The surface covered by the binder was a patchwork of helix, strand and loop, with hydrophobic side chains lying alongside polar and charged ones. It belonged to a DUF4440 domain-containing protein from Streptomyces, and the binder was a nanobody (VHH). Every structure and outcome described here was computed, and none was confirmed by experiment.

Target sequence: MGVRRWWRSRKASAQIERIVDAVNSGHALVADATAYEASGVRQGVAGVLEVYDDHVHFTANSELTAADGGWRTSRSQIAGVRDGDEPGELVIAFRTPGPFQTIVVTPFMHSDKWRTLAAG

Starting nanobody sequence: QVQLVESGGGLVQAGGSLRLSCAASGFTFSNSFSHWYRQAPGKEREWVAAILGPRGVTHYADSVKGRFTISRDNAKNTVYLQMNSLKPEDTAVYYCNVKSFEDYPFADRYWGQGTQVTVSA

Structure prediction before any mutation:
């Protein structure tokens, strides 16, 4: 094992630690996600979505190693949830205007809870 | 370049045990969400187990709790799935899936090619 390969991996960023803690504690629903802007453009932004009781937080993959950042909005901005085009995908719609209109998630846990985000 | 190689699958009688391995190159598992998924013929892919983050906290699907154990050896850069008390319903291709949070390359979700587990009655 080369020294160069391993020394840079000793610490996780604050954003990564938040995401890991959110999953492990159960304080948020967390999933891999692709966020799409309101323009309807097919190119999405890959990242991670956290859904808390009062807000959501989307962190792009390019932002994960930064100390902070990402997009946050109130939980009340979720307009609906529907099945996506591929098995296991769910599409979360947000009220406009905002930078993202939809976020597609692929949950590994709690699929039923994800499906009911807009019901409450 | 991230590569995941699963091994350890095979044919086993009901009640038996198998240990699956997922060896990784190109990142370390300590800064990752590591998962096992499975897919039986004609069914959707199903999440089985996860080992998450530096503390290695584990989570399991209800269908495997008490029978399967996910573990990780950071020195060997390998994630394991110990499967005990196997049932015919466990028959599937098992996939390793990882999202790495490494410092230098941004990680995507990576899948292995899968390893077949067949449990005979």
């Amino acid at each position: 094992m080369g020294v160069r390969r391993w020394w840079r991996s000793r610490k996780a960023s604050a954003q990564i630690e938040r995401i890991v803690d959110a999953v492990n504690s159960g304080h948020a629903l967390v999933a891999d996600a692709t966020a799409y802007e309101a323009s309807g453009v097919r190119q999405g932004v890959a990242g991670v979505l956290e859904v808390y009781d009062d807000h959501v937080h989307f962190t792009a993959n390019s932002e994960l190693t930064a100390a902070d950042g990402g997009w946050r909005t109130s939980r009340s901005q979720i307009a609906g949830v529907r099945d996506g085009d591929e098995p296991g995908e769910l599409v979360i719609a947000f009220r406009t205007p905002g930078p993202f209109q939809t976020i597609v998630v692929t949950p590994f846990m709690h699929s039923d809870k994800w499906r009911t985000l807009a019901a409450g | 370049q991230v590569q995941l190689v699963e091994s350890g699958g095979g044919l086993v009688q009901a009640g038996g045990s198998l240990r699956l391995s997922c060896a990784a190159s190109g990142f370390t598992f300590s800064n990752s969400f590591s998962h096992w998924y499975r897919q039986a013929p004609g069914k959707e892919r199903e999440w089985v187990a996860a080992i998450l983050g530096p503390r290695g906290v584990t989570h399991y699907a209800d269908s495997v709790k008490g029978r399967f154990t996910i573990s990780r050896d950071n020195a060997k850069n390998t994630v394991y799935l110990q499967m005990n008390s196997l049932k015919p319903e466990d028959t599937a291709v098992y996939y390793c899936n990882v999202k790495s949070f490494e410092d230098y390359p941004f990680a995507d979700r990576y899948w292995g090619q899968g390893t077949q587990v067949t449990v005979s009655a």

Residues are numbered sequentially along each chain, without an antibody numbering scheme. In the starting model, the binder's F33 and L52 lay against a target helix carrying I19, V20 and V23, while its H35 and W47 met the target's F108. From the third binding loop, CDR3, K99 and R109 formed salt bridges with the target's D32. All substitutions were in the binder, and each mutant was built on, and compared with, the best design so far.

Once G53->N and R55->Y were introduced in CDR2, the nanobody became a weaker predicted binder. G53 had grazed the target's V20, and R55 had formed a salt bridge with the target's D21. Tyrosine cannot supply that charge, and asparagine needs more room than glycine, so either could have been responsible. The mutant could not be placed reliably on the target and was dropped.

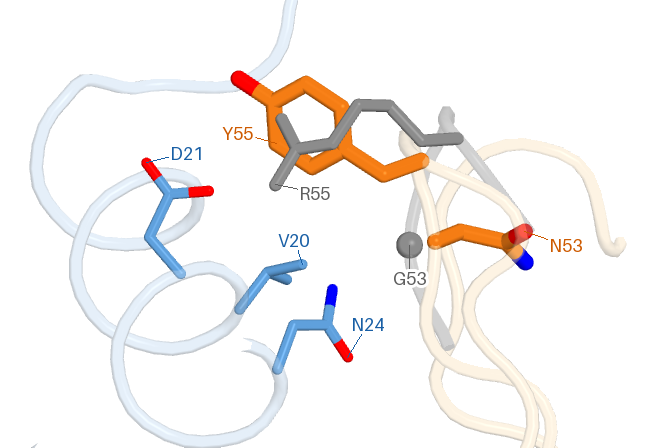
G53->N and R55->Y laid onto the earlier pose near target V20, D21 and N24, with old side chains gray, new ones orange and target residues blue. Only one of the repeated predictions is pictured each time, with dashes for its possible hydrogen bonds; the description keeps to bonds found in a majority of the models.

Upon H59->N and A107->Y, the complex was predicted to form less readily. H59 in CDR2 had rested on the target's M109, and A107 in CDR3 had a backbone hydrogen bond to the target's N61. Losing a ring at one site or adding bulk at the other may have spoiled the fit, but no dependable model emerged to show which. Neither was kept.

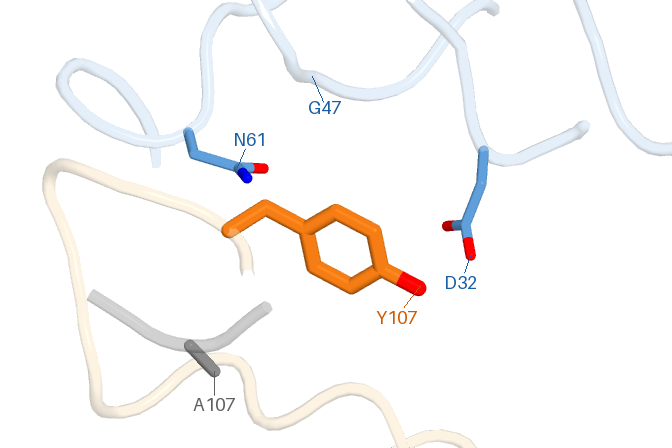
A107->Y laid onto the earlier pose, with target D32, G47 and N61.

The mutant carrying H35->A and K99->Y was expected to associate less readily and was discarded. H35 in CDR1 had leaned on the target's F108, while K99 paired with the target's D32 and hydrogen-bonded to its N61. The new arrangement was uncertain, but alanine would give up most of that packing and tyrosine would forfeit the salt bridge.

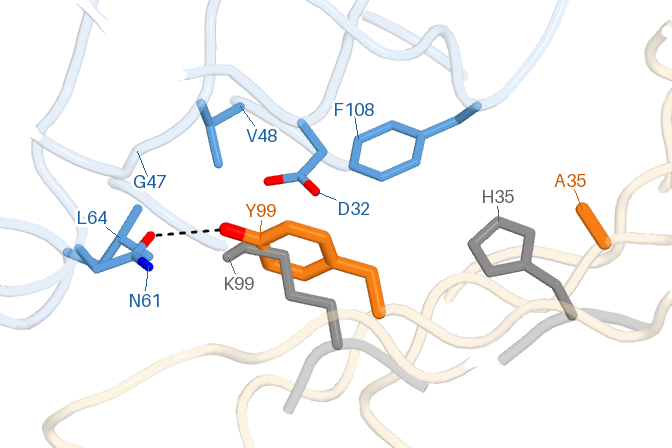
K99->Y and H35->A among target D32, V48, N61 and F108.

As far as predicted binding went, E102->D was beneficial. This CDR3 glutamate had only brushed the target's S9, and the aspartate, one carbon shorter with the same charge, only brushed the target's R8. Such faint contacts do not explain the gain. The mutant became the best design so far.

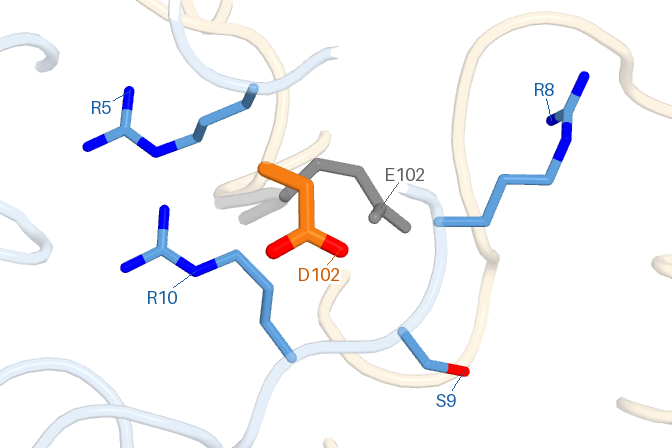
E102->D beside target R5, R8, S9 and R10.

The L52->M and R55->K changes together hurt predicted binding badly and were not retained. L52 in CDR2 had sat against the target's V23, and R55 had supplied the salt bridge to its D21. Both substitutions look conservative, but methionine is more flexible than leucine, and lysine lacks arginine's broad hydrogen-bonding head. With no trustworthy model of the complex, their effects could not be separated.

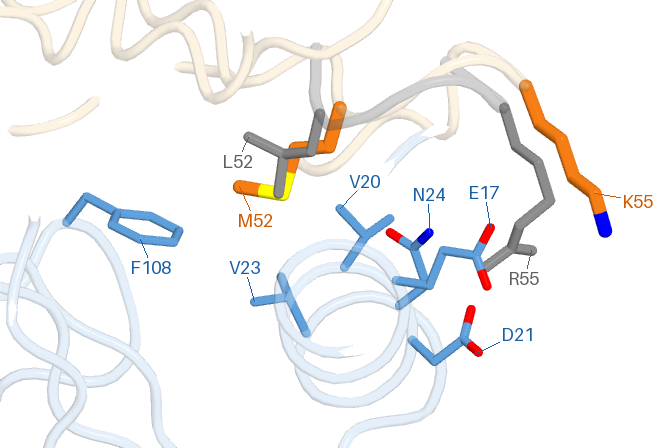
L52->M and R55->K near target V20, D21, V23 and N24.

Once L52->I and P54->I were introduced, the nanobody became a much tighter predicted binder. Where leucine had met the target's V23, I52 met V23, N24 and F108 and gained a backbone hydrogen bond to N24. P54 had rested on the target's A12, whereas I54 found no lasting partner. The binder also shifted: its F33 gained packing with the target's V23 and V30, its F101 reached V20, and its H59 left V23.

Isoleucine branches closer to the backbone than leucine, which may have suited the space between the target's helix and F108. Removing proline could also have freed CDR2 to settle differently, so the credit belonged to the pair. Both were carried forward.

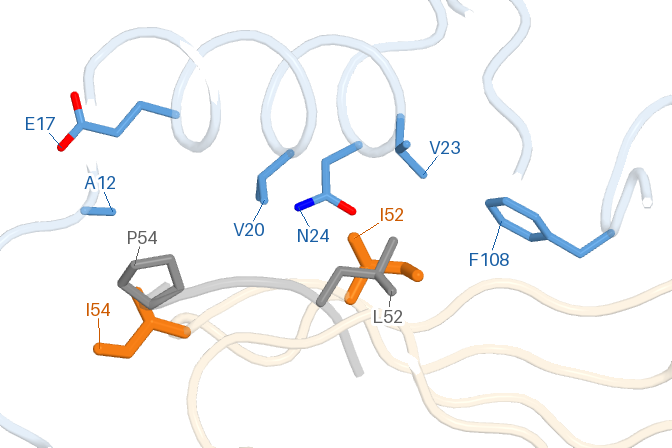
L52->I and P54->I with target A12, V20, V23, N24 and F108.

Upon K99->N and D102->E, the modelled complex formed far less readily, and its geometry was unresolved. K99 had been touching the target's D32 and V48, with a salt bridge to D32 and a hydrogen bond to N61, while D102 had no steady partner. Short, neutral asparagine probably could not replace lysine, though the mutant also undid the earlier favorable substitution at 102. It was set aside.

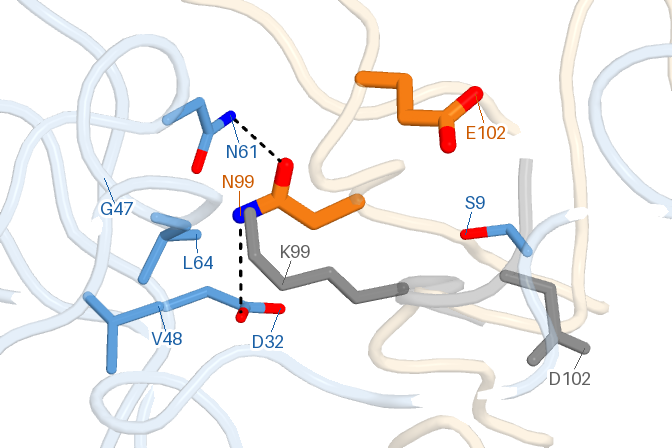
K99->N and D102->E with target S9, D32, V48 and N61.

With G53->Y alone, the nanobody was predicted to associate far less readily, so glycine stayed. G53 lay just within reach of the target's V20, and the tyrosine mutant found no convincing position on the target. Glycine takes little space and allows backbone angles that other residues resist, and either property may have mattered here.

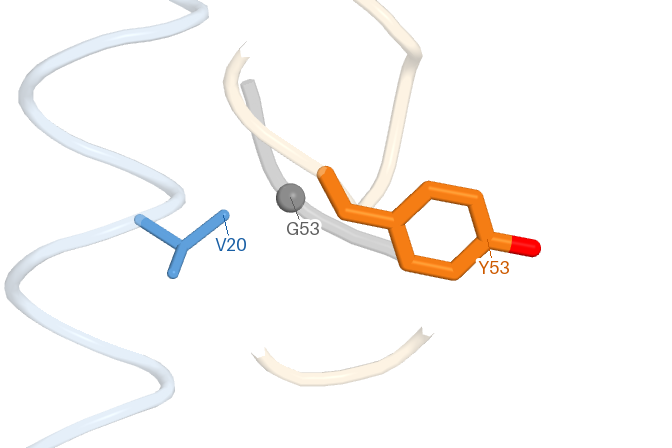
G53->Y beside target V20.

For computed binding, G53->F was strongly detrimental. A hydrophobic ring next to the target's V20 might look attractive, but the glycine's light contact again gave way to an unreliable model. Since phenylalanine lacks tyrosine's hydroxyl, bulk or backbone strain was a likelier problem than polarity. Glycine was kept.

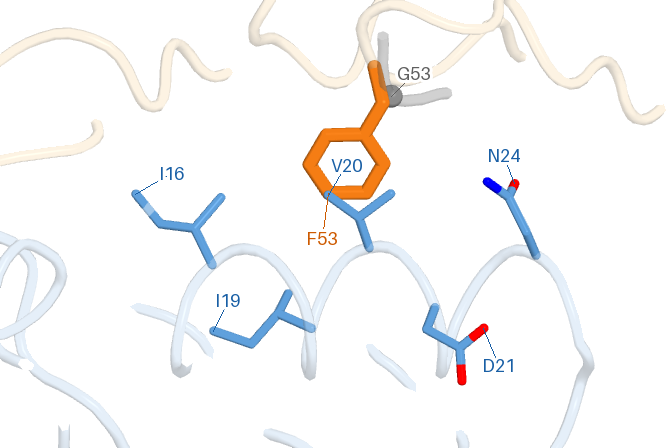
G53->F laid onto the earlier pose near target I16, I19, V20 and D21.

The F33->L and I52->R changes greatly hurt predicted binding, and neither was adopted. F33 in CDR1 had spread across the target's I19, V20, V23 and V30, with I52 next to it on V23, N24 and F108. The mutant's contacts could not be established. Leucine offers less surface than a phenyl ring, and arginine would bring a charge into a largely hydrophobic patch, so both were plausible causes.

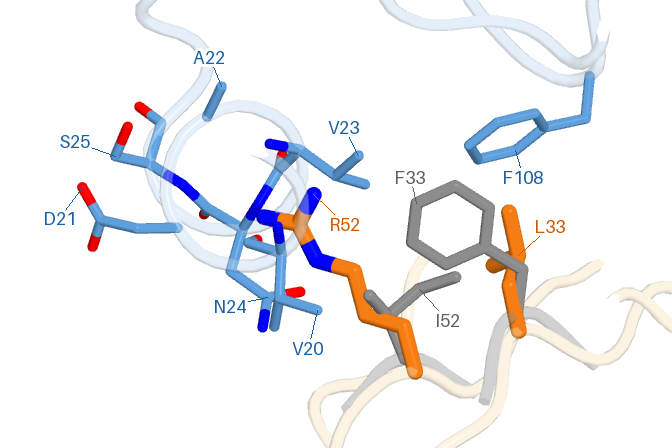
I52->R and F33->L laid onto the earlier pose near target V20, V23, N24 and F108.

Once D103->W was introduced, the nanobody became neither a tighter nor a weaker binder in the prediction. The CDR3 aspartate had no persistent contact in the best design so far, whereas tryptophan lay against the target's R5 and W7. New contacts need not improve a design, and these, near the start of the target chain, may have been too peripheral to count. D103 remained.

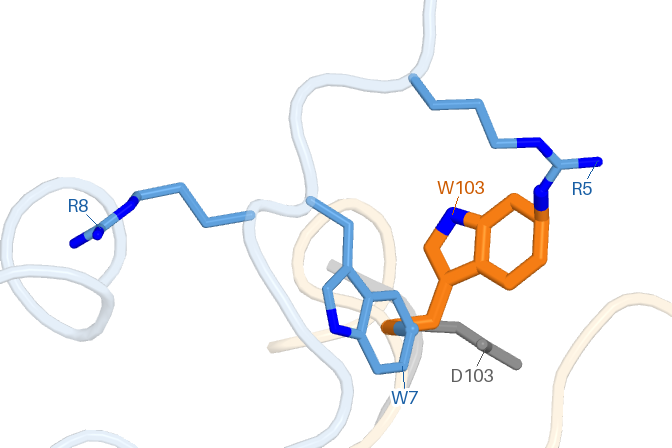
D103->W with target R5, W7 and R8.

Upon I52->N and K99->N, the complex was expected to form far less readily. The pair removed both the hydrophobic side chain lying on the target's V23 and F108 and the positive charge facing its D32. No credible arrangement was found, and this mutant alone could not say which loss mattered more. It was dropped.

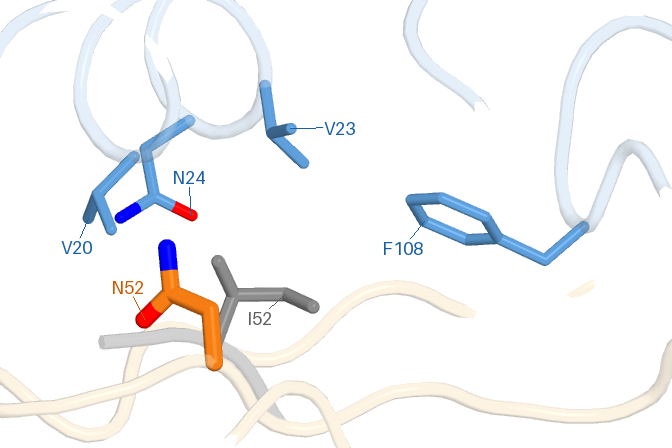
I52->N laid onto the earlier pose, with target V20, V23, N24 and F108.

The mutant with G53->Q and R109->Q was predicted to associate far less readily and went no further. G53 had skimmed the target's V20, while R109 had lain against the target's D32 and hydrogen-bonded to its T106. Where the glutamines would sit was unclear. The result matched the other replacements of G53, so it gave little evidence about whether R109 was needed.

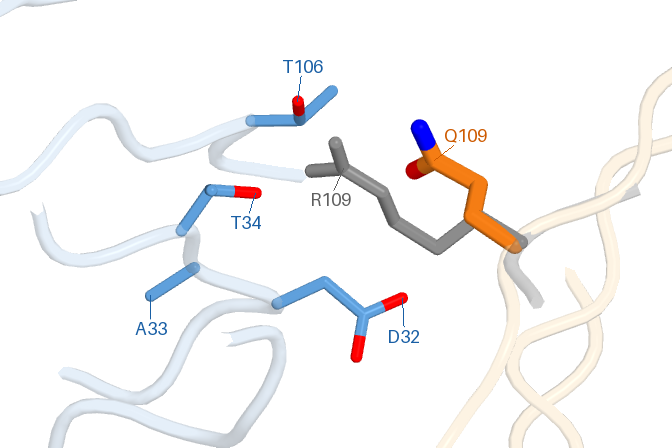
R109->Q laid onto the earlier pose near target D32, A33, T34 and T106.

As far as modelled binding went, I52->L with F106->W was detrimental. Leucine held on to the target's V23 but lost N24, F108 and the backbone hydrogen bond. The binder's F106, in CDR3, had touched the target's N61 and T65, and the larger tryptophan made no stable contact. As the binder shifted, its R55 gained a salt bridge to the target's E17, but F33 lost packing with V23 and V30, and K99 left V48. This supported a role for isoleucine at 52 without isolating it, and both substitutions were rejected.

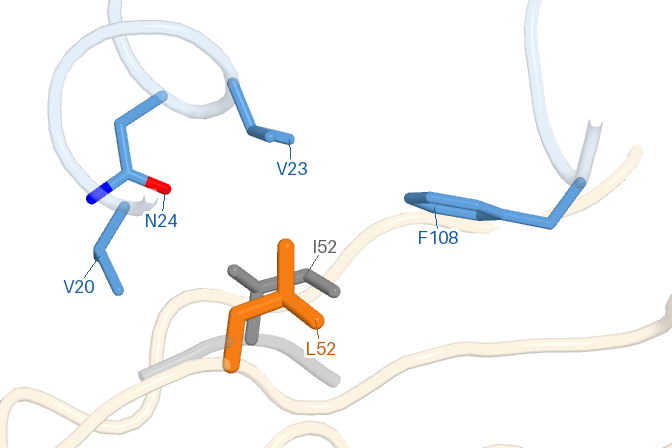
I52->L with target V20, V23, N24 and F108.

The V57->I and K99->L changes hurt predicted binding severely and were left behind. V57 in CDR2 had rested against the target's N24, and isoleucine would add a carbon there. Leucine at 99 could offer neither the salt bridge to the target's D32 nor the hydrogen bond to its N61. That seemed the greater loss, although the complex was too poorly defined to confirm it.

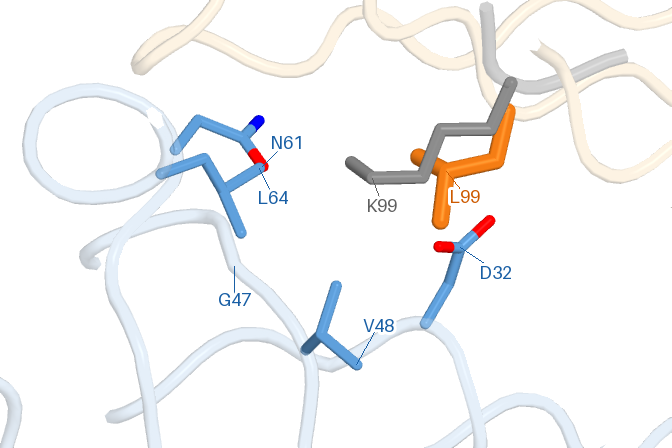
K99->L laid onto the earlier pose near target D32, V48, N61 and L64.

Once I52->N was introduced by itself, the nanobody became a much weaker predicted binder, with no well-defined placement. Asparagine is close to isoleucine in size but polar, and probably a poor partner for the target's V23 and F108. This substitution was therefore enough to account for the loss seen when it accompanied K99->N. Isoleucine stayed.

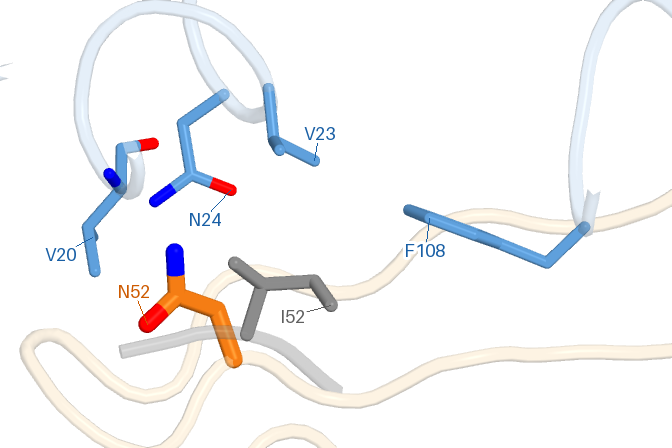
The single substitution I52->N laid onto the earlier pose beside target V20, V23, N24 and F108.

Upon F33->T, the complex was computed to form far less readily. The ring had spanned the target's I19, V20, V23 and V30, and the mutant yielded no reliable contacts to compare. Small and partly polar, threonine presumably left much of this hydrophobic surface uncovered. F33 was retained.

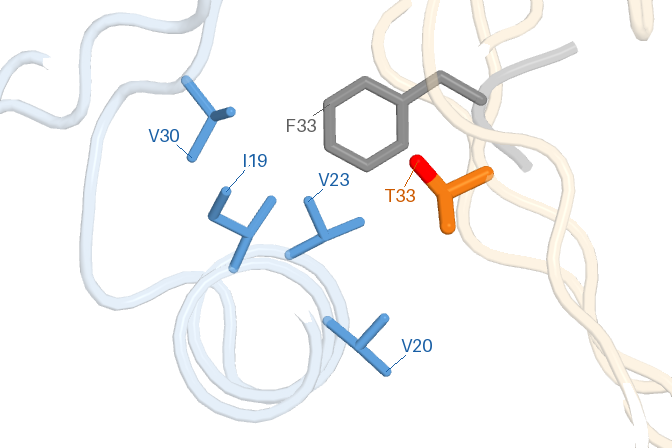
F33->T facing target I19, V20, V23 and V30.

With K99->R and R109->N, the nanobody was predicted to associate more readily. R99 kept the salt bridge to the target's D32 and the hydrogen bond to its N61, though it lost V48. N109 hydrogen-bonded to D32, replacing arginine's packing there and its bond to the target's T106. The binder moved again, bringing its F101 onto the target's V48, D103 onto T65 and A107 onto N61, while F33 let go of I19 and V30, and F101 of V20. One positive charge and a neutral hydrogen-bond donor may have suited D32 better than two long positive side chains, but neither substitution was tried alone. Both were kept.

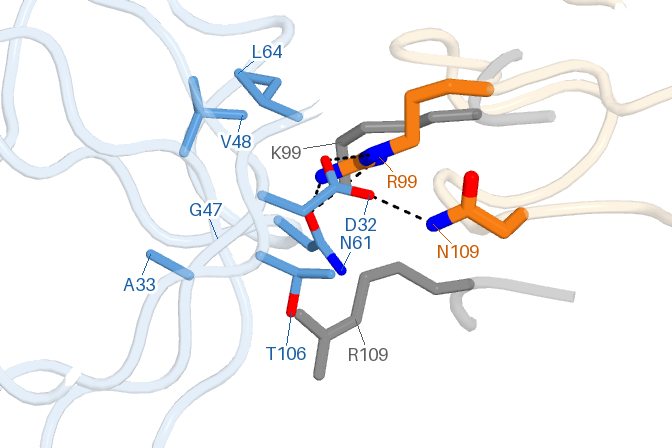
K99->R and R109->N with target D32, V48, N61 and T106.

That mutant was the best design overall, with a confidently modelled interface and much better predicted binding than the start. It carried L52->I, P54->I, K99->R, E102->D and R109->N.

Final nanobody sequence: QVQLVESGGGLVQAGGSLRLSCAASGFTFSNSFSHWYRQAPGKEREWVAAIIGIRGVTHYADSVKGRFTISRDNAKNTVYLQMNSLKPEDTAVYYCNVRSFDDYPFADNYWGQGTQVTVSA

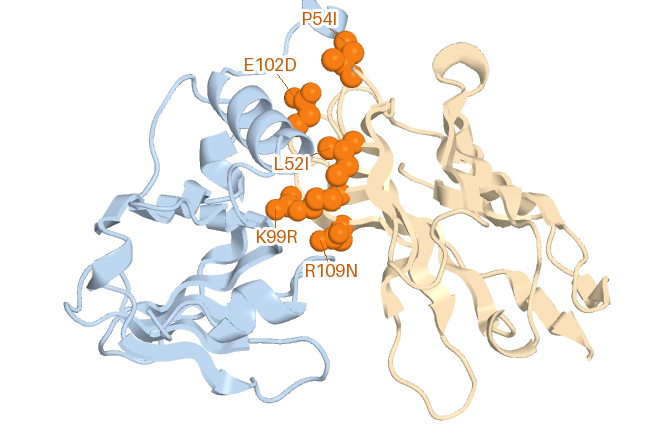
The whole final complex, with the target pale blue, the binder pale orange and the side chains that differ from the start shown as orange spheres.

For this target, the predictions favored hydrophobic cover over its V20, V23 and F108, supplied by a large ring at binder position 33 and isoleucine at 52, which also made a backbone hydrogen bond to the target's N24. They favored keeping glycine at 53. At the target's D32 and N61, they favored a long, positive side chain at binder position 99, with arginine there and asparagine at 109 the best pairing tried. Aspartate was preferred to glutamate at 102, for unclear reasons.

The binder's H35, W47, V57 and H59 completed the cover of the target's F108, M109 and N24, and its F101 lay on I16, V48 and L64, although none of these was tested singly. The predictions argued against a polar or charged side chain at 52, a small one at 33, bulk at 53 and an uncharged residue at 99, the last seen only in paired substitutions. Extra packing on the target's R5 and W7 brought no predicted benefit.